Mutations in an antibody Fv directed at a TetR family regulator

The target is a TetR family transcriptional regulator from an Actinomycetes bacterium, and the sequence used may be a single domain of it. The site is a helical surface with its adjoining loops.

Target sequence: MIIVIEISYEGRHIQMKRRNIRQEMISGAINLLAERGVQGTSFAVVTEATDTPRGSIYHHFPGGKNELIEAAVASIGSVVKTLIDAVDVSSPIEVVEQFVGSWRALLLANNFASNCAVANVSLGAGDDDSLRDSAGGVFNDWRESLASAFERSGVDRDDAVDFADVCLAAVEGAMILGRASGSDDIFDALSRQLSKLVG

Starting Fv: VH: EVQLLESGGDLIQPGGSLRLSCAASGVTFDSYYMSWVRQAPGKGLEWVSIISGGGSTYYADSVKGRFTISRDNSKNTLYLQMHSLRAEDTAVYYCARYPSGKHKHVWGKGTTVTVSS VL: DIVMTQSPSFLSASVGDRVTITCRASQGVGLFVAWYQQKPGKAPKLLIQAFGNLQSGVPSRFSGSGSGTEFTLTISSLQPEDFATYYCQQTFNRTLTFGQGTKVEIK

In silico complex, binder last:
């Protein structure tokens, strides 16, 4: 998944634009993390995928691969948080439909080739505390945003927290199953059963 | 390099049947959703049908019960079987695949179906 | 099905003009709208994928914005090759419905 509006110089008649190289690398890393996980995401692969100079990586990410991955996790984490914060809160069922629908749409947008980038970082971090903490922090942000959405839809806080945890776990599992099967049918079951739960 | 090539478009009378094919090269589409989109002369794009990698099928209301989408993954081929054709089915029919990883979003060049007395 | 409604249906503009095309969804679709350009006799060309991502080789004068139910395609300075018909498409669910199109003509 790419969350960056790409800026190109073609429409400006050979104006040598300052490419936001750092942001392009972050966007490329998000897509590679979602598709290939941590192990499949290297500086070499990122520079090739983004058509960026190899030497510029160490300028923008002197902390190495982990710094790039942490920036990618924070970036996609913020975008998804904004989506959750903006869902229609007219009812708890509408919160479920918008949230489940967003994960379904992510799977469809990449034609079943991608998983959640943050989940892949969590799974691929191994013993790396900084990557695991980065992914964990993003999941916590999403859980809090989703719980807040449920509260604003009229759900008591304790139940809202539980609903957020269950919904997030369910959509993350559904991404894995959907990618493996090449089908988004499981999201129909999620919508039905999670709507019953919160309704 | 992914390429999609539609075939099977023809001139046919109302009530007739026709089968469209879409051959893919440069990629397998075992796990991918594939779709048919049509465009009547002088009109906009209209989504027709989609099939999942697992074979689940979905249709626009305008074609439900008359059209059947299918796939043969061993041949990298997508099909649209059309029955009970009407004048309003006259269109260029495109097959399409959404991007995945390094592969671009790909449309075929289209095949023309004309339903006329 | 999610209905996508474009406006305007026709737009007359001069080279160099800023052009804005809007697309409204009948229900929330998050950021999941794509934009296509189509020239006569050709298959549609994807300009902007969901989340406003500009496709490789598409000029930077094209941009997409919006979320929820309201989306815009902007051409910052219209060029002669941009006279075409433009379509939005929701990619939120598997029915993948299109807007009715906006034809951009030379003034």

Numbering is sequential along each chain and follows no antibody scheme. Binder residues are marked VH or VL, and unmarked residues belong to the target. All structures, and all judgements of whether binding rises, falls or holds, come from computation and not from measurement. Each variant is built on and compared with the parent, the best design up to that point.

Initially, VL lies against the helices carrying L83 and G101 to L106, while VH meets the loop at N111 and F112 and the stretch from G182 to D185.

Variant 1 combines S to T at VH position 52, G to V at VL position 30 and F to Y at VL position 92. There is reason to expect stronger binding, and it becomes the parent. VH T52 packs on F112 and hydrogen-bonds to the G182 backbone, where serine only grazed the target. VL V30 fills space against L83, A86 and Q98 that glycine left open. VL Y92 keeps the ring contact with G101 and adds a hydrogen bond to the E97 backbone. The pose shifts, and any of the three may contribute.

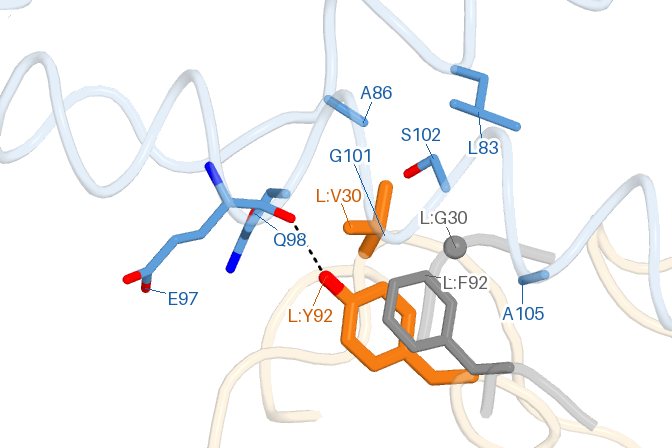
VL F to Y at position 92 and G to V at position 30 near L83, A86, E97 and G101, with old side chains gray, new ones orange and target residues blue. Only one of the repeated predictions is pictured each time, with dashes for its possible hydrogen bonds; a bond that most other predictions lack is treated as absent in the text.

Variant 2 changes VL F to R at position 32, F to Y at position 51 and R to D at position 94. With these, the parent is predicted to be much the better binder, and no reliable pose emerges. In the parent, the two phenylalanines cover a largely nonpolar patch around L83 and L106, and VL R94 forms a salt bridge with D184. Burying a charge on that patch and facing D184 with another acid are both plausible costs.

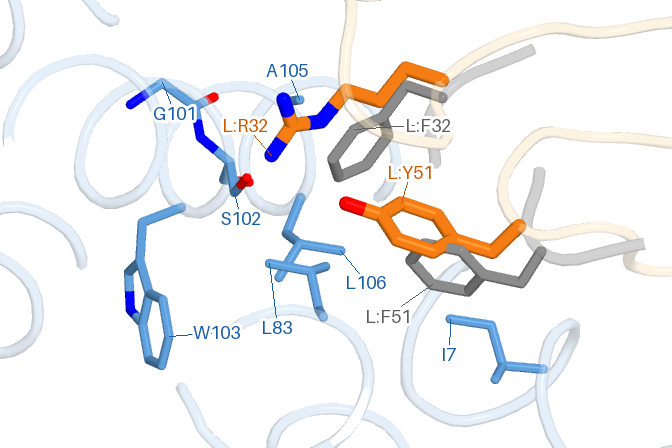
VL F to Y at position 51 and F to R at position 32 near L83, A105 and L106, with the variant laid onto the parent's pose.

Variant 3 carries VH Y to A at position 33 and K to N at position 102. Interaction with the target is predicted to be favoured, and both are retained. VH Y33 packed on L108, N111 and F112, whereas alanine only brushes N111. VH position 102 in CDR-H3 stays at the margin, near N31. The contacts do not explain the gain.

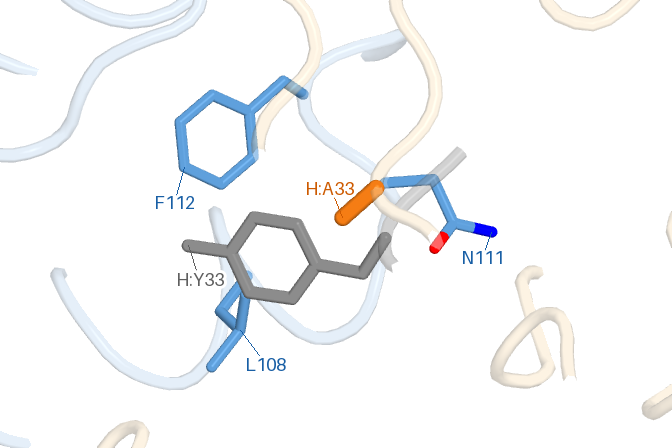
VH Y to A at position 33 beside L108, N111 and F112.

Variant 4 pairs S to A at VH position 56 with F to V at VL position 32. Binding is expected to be far weaker, and the complex cannot be placed with confidence. VH S56 had only slight contact with S183, but VL F32 spanned L83, S102, A105 and L106. Valine is probably too short to replace the ring, suggesting that nonpolar character alone is insufficient.

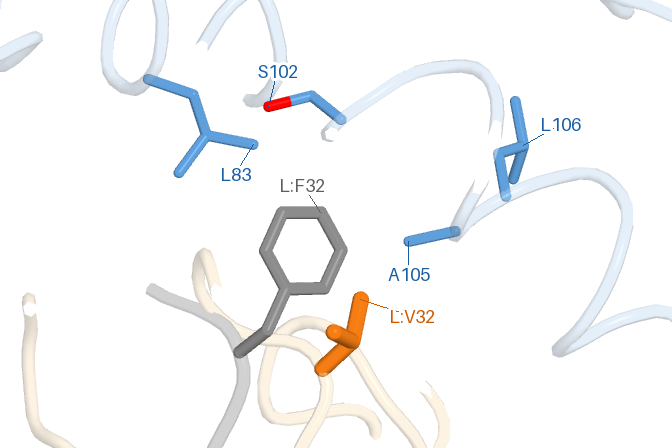
VL F to V at position 32 beside L83, S102, A105 and L106.

Variant 5 introduces H to Y at VH position 103, V to L at VL position 30 and L to S at VL position 96. The parent is predicted to outperform it by a wide margin. VL L30 packs on S102 instead of L83, A86 and Q98, and neighbouring VL L31 loses A86 as the pose shifts. The other two positions make little or no contact, so a poor fit of the longer leucine is the likeliest cause.

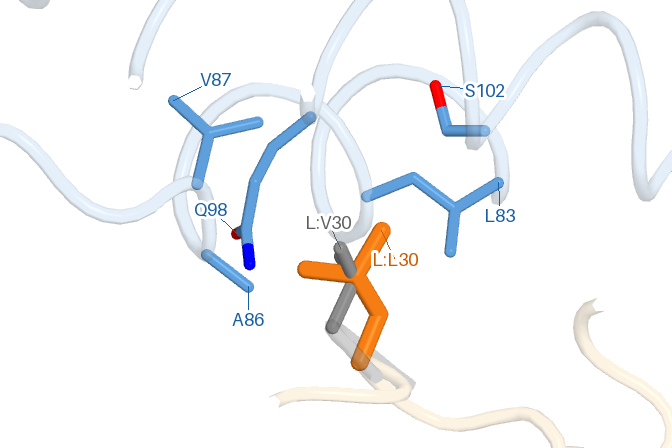
VL V to L at position 30 among L83, A86, Q98 and S102.

Variant 6 has VH R to K at position 97, VH S to D at position 100 and VL L to M at position 96. The modelled interaction is essentially unaffected, and the parent stays. VH D100 skirts N110 and N111 much as serine did, while VH K97 and VL M96 gain only glancing contacts. These peripheral positions appear to tolerate the exchanges.

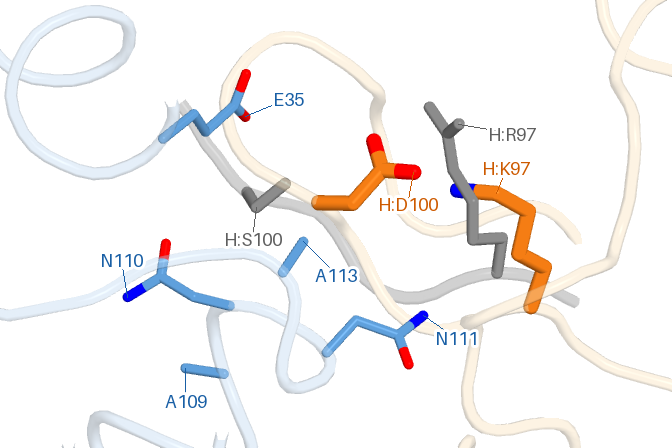
VH S to D at position 100 and R to K at position 97 near E35, N110 and N111.

Variant 7 returns VL V to G at position 30 and adds VL T to I at position 91. There is reason to expect much weaker binding. Glycine gives up the packing on L83, A86 and Q98, and VL L31 again loses A86. VL I91, like threonine, scarcely reaches the target. New VH contacts with N31, N110 and N111 apparently do not compensate, which supports a role for the valine.

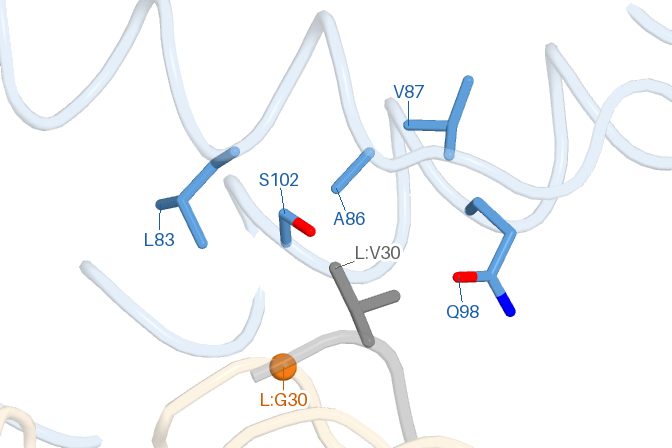
VL V to G at position 30 beside L83, A86, V87 and Q98.

Variant 8 brings VH G to P at position 53, VH T to S at position 57 and VL T to P at position 95. It is predicted to outperform the parent, and replaces it. VH P53 packs on F112 and G182, where glycine only skimmed F112. Proline offers a nonpolar ring to the aromatic side chain and may also stiffen CDR-H2. The other two residues make no lasting contact, though they could influence the shift in pose, which brings VH A33 onto F112 and VH S100 onto N110 and N111.

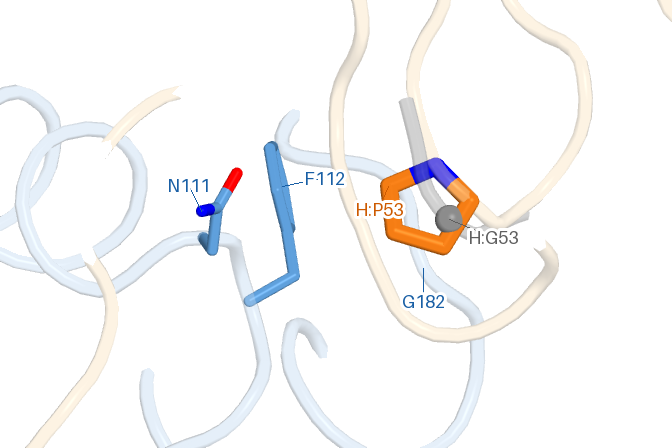
VH G to P at position 53 beside N111, F112 and G182.

Variant 9 changes VH T to L at position 52 and P to I at position 53. Predicted interaction with the target is about the same, so the parent is kept. Both residues still pack on F112. The contacts with G182 go, but VH I53 reaches N111 and VH S31 gains a backbone hydrogen bond to it. The surface around F112 seems to accept several aliphatic shapes.

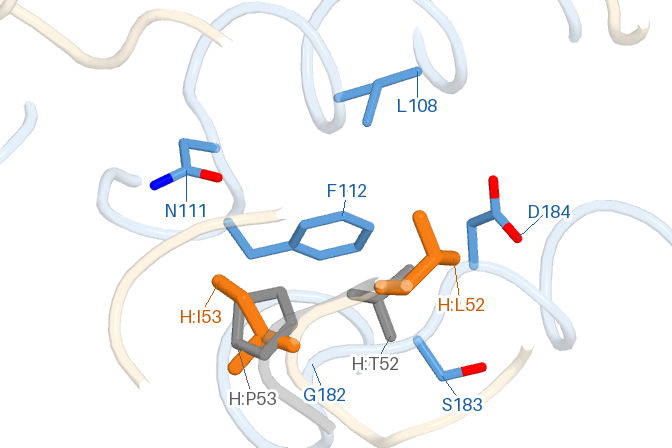
VH T to L at position 52 and P to I at position 53 near N111, F112 and G182.

Variant 10 combines Y to H at VH position 98, F to Y at VL position 32 and F to N at VL position 51. Binding is expected to weaken sharply. VL Y32 gains a hydrogen bond to the S102 backbone but loses L106, and VL N51 also leaves L106. VH H98 lacks the tyrosine's backbone hydrogen bond to N111. Uncovering L106 may cost more than the new polar contact returns.

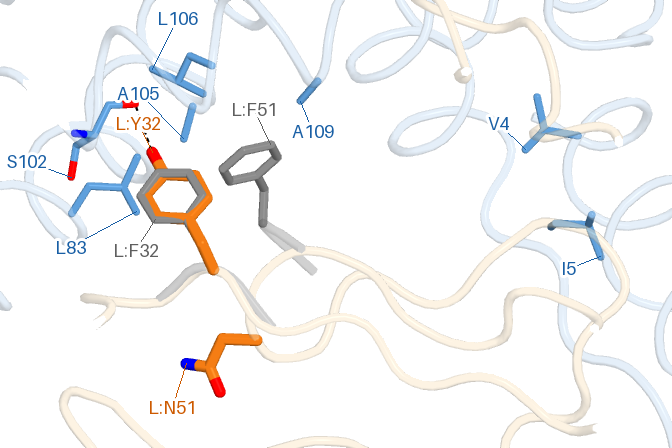
VL F to Y at position 32 and F to N at position 51 near L83, S102 and L106.

Variant 11 carries VH S to R at position 100, VH G to A at position 101 and VL F to R at position 32. The parent is predicted to remain by far the better binder, and the variant has no dependable pose. In the parent, the two VH residues hydrogen-bond to N110 and E35, so changing them may matter. Arginine at VL position 32 is shared with variant 2, again suggesting that charge suits the L83 and L106 patch poorly.

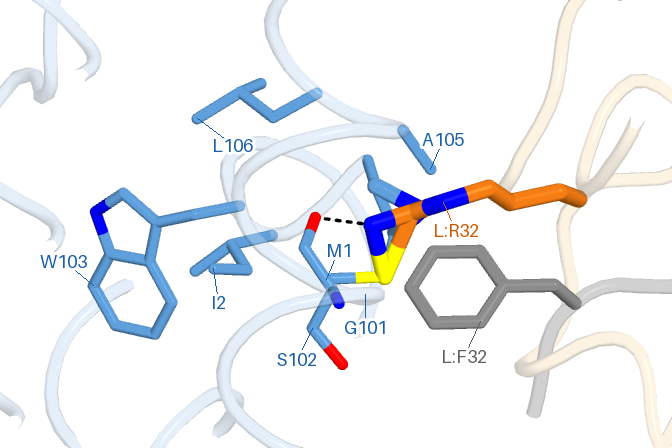
VL F to R at position 32 near S102, A105 and L106.

Variant 12 pairs Y to G at VH position 98 with G to H at VL position 28. The predicted interaction is favoured, making this the new parent. Where glycine only grazed Q98, VL H28 packs on V87, D88 and Q98 and hydrogen-bonds to Q98, as suits a polar ring on a mixed surface. VH G98 gives up a backbone hydrogen bond to N111. In the shifted pose, VH A33 and VH S100 lose contacts, while VH S31 bonds to N111 and F112 and VH Y32 packs on N110. Either mutation could contribute.

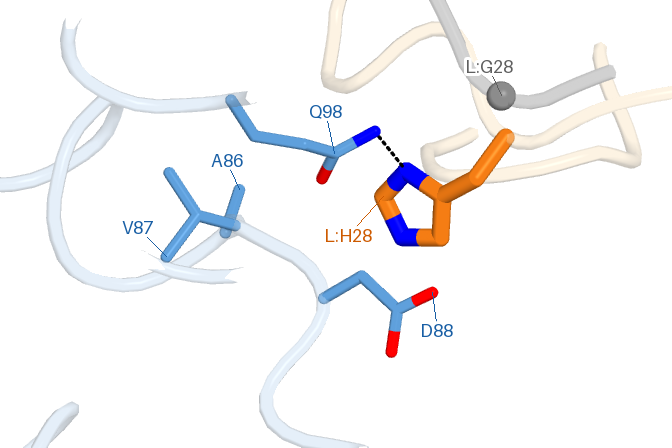
VL G to H at position 28 beside A86, V87, D88 and Q98.

Variant 13 introduces VH Y to F at position 58, VH P to E at position 99 and VL R to S at position 94. There is reason to expect far weaker binding. Without the hydroxyl, VH F58 cannot hydrogen-bond to D184 and D185, and VL S94 drops the salt bridge with D184. VH E99 loses proline's packing on A109. Leaving the acidic pair without these partners probably matters, although the three effects cannot be separated.

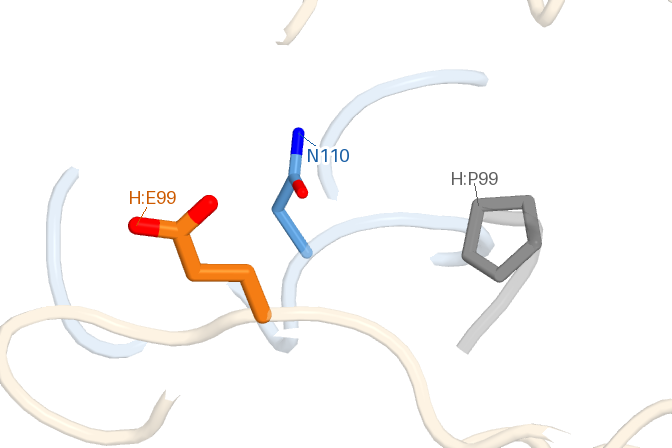
VH P to E at position 99 near N110, with the parent laid onto the variant's pose.

Variant 14 changes VH S to M at position 31 and G to N at position 98. The parent is predicted to be the better binder. VH M31 loses serine's hydrogen bonds to N111 and the F112 backbone. VH N98 adds a backbone hydrogen bond to N111, but packing on N110 and A109 is lost as the pose moves. A small polar residue may fit this loop better than methionine.

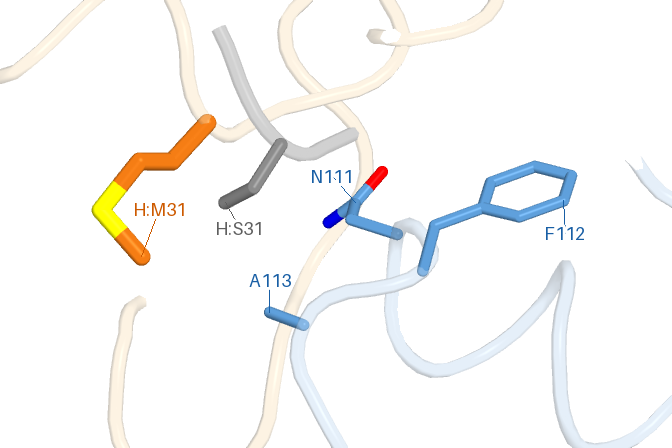
VH S to M at position 31 beside N111, F112 and A113.

Variant 15 has VH S to G at position 31, VL F to N at position 51 and VL N to S at position 53. Interaction is predicted to be disfavoured. VH G31 loses the same hydrogen bonds, and VL N51 abandons the nonpolar cluster of I3, V79, L83 and L106. VL position 53 is marginal before and after. Either of the first two losses could account for the decline.

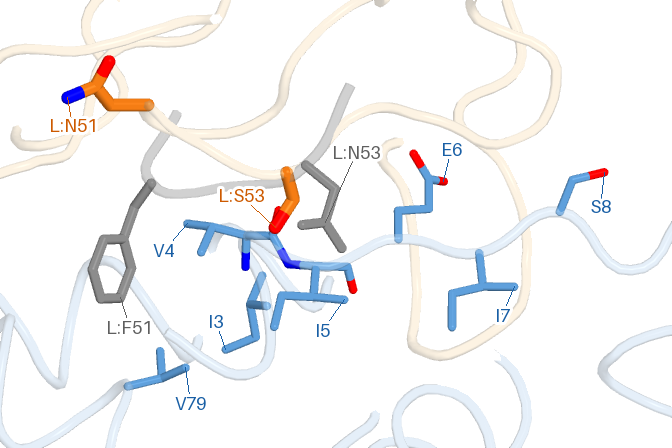
VL F to N at position 51 and N to S at position 53 near I3, I5, E6 and V79.

Variant 16 combines S to N at VH position 56, V to H at VL position 30 and Y to S at VL position 92. Binding is expected to be much weaker, with the Fv in a different pose. VH N56 adds a hydrogen bond to D185. However, VL H30 exchanges A86, V87 and Q98 for S102, and VL S92 loses the contacts with E97, Q98 and G101. The VL losses probably outweigh the added bond.

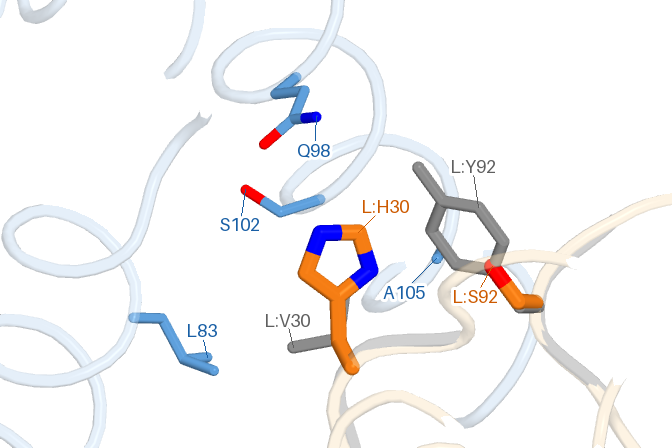
VL V to H at position 30 and Y to S at position 92 near L83, Q98, S102 and A105, with the parent laid onto the variant's pose.

Variant 17 changes VL H to V at position 28, L to I at position 31 and L to A at position 54. The parent is predicted to outperform it greatly. VL V28 still packs on Q98 but loses the hydrogen bonds and the reach to V87 and D88. VL I31 keeps L83 but loses T82 and A86, and VL position 54 remains off the interface. VH S31 also loses its bonds as the pose shifts. CDR-L1 seems sensitive to both side-chain reach and branching.

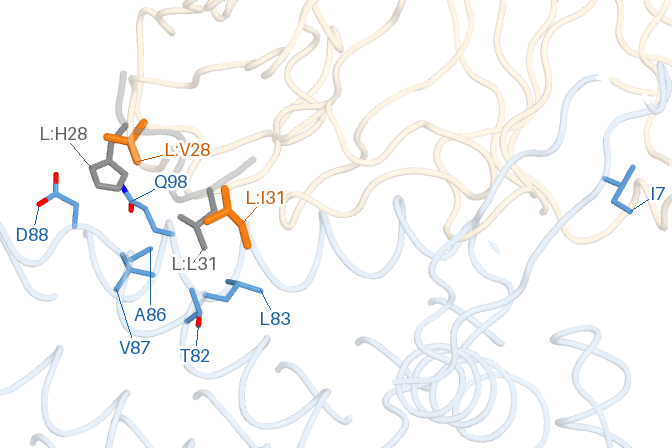
VL H to V at position 28 and L to I at position 31 near T82, L83, A86, D88 and Q98.

The best design overall is variant 12, which also carries the mutations of variants 1, 3 and 8. It is predicted to bind far better than the starting Fv, and its interface is modelled with confidence.

Final Fv: VH: EVQLLESGGDLIQPGGSLRLSCAASGVTFDSYAMSWVRQAPGKGLEWVSIITPGGSSYYADSVKGRFTISRDNSKNTLYLQMHSLRAEDTAVYYCARGPSGNHKHVWGKGTTVTVSS VL: DIVMTQSPSFLSASVGDRVTITCRASQHVVLFVAWYQQKPGKAPKLLIQAFGNLQSGVPSRFSGSGSGTEFTLTISSLQPEDFATYYCQQTYNRPLTFGQGTKVEIK

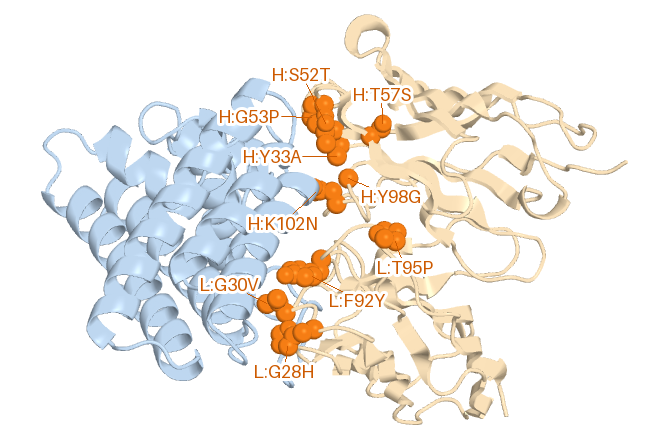
The whole final complex, with the target pale blue, the binder pale orange and side chains that differ from the start as orange spheres.

Because the mutations came in groups, preferences at single positions are inferences. The predictions favour close nonpolar cover of the helical face around L83, A86 and L106, with phenylalanine at VL positions 32 and 51, valine at VL position 30 and leucine at VL position 31. At its edge, around E97 and Q98, they favour rings that can hydrogen-bond, as in VL H28 and VL Y92. F112 suits aliphatic residues at VH positions 52 and 53, N111 suits the small polar VH S31, and the acidic D184 and D185 suit the hydroxyl of VH Y58 and the positive charge of VL R94. The predictions argue against charged or small polar replacements for the two phenylalanines, against shrinking or enlarging VL V30, and against stripping the acidic pair of its partners.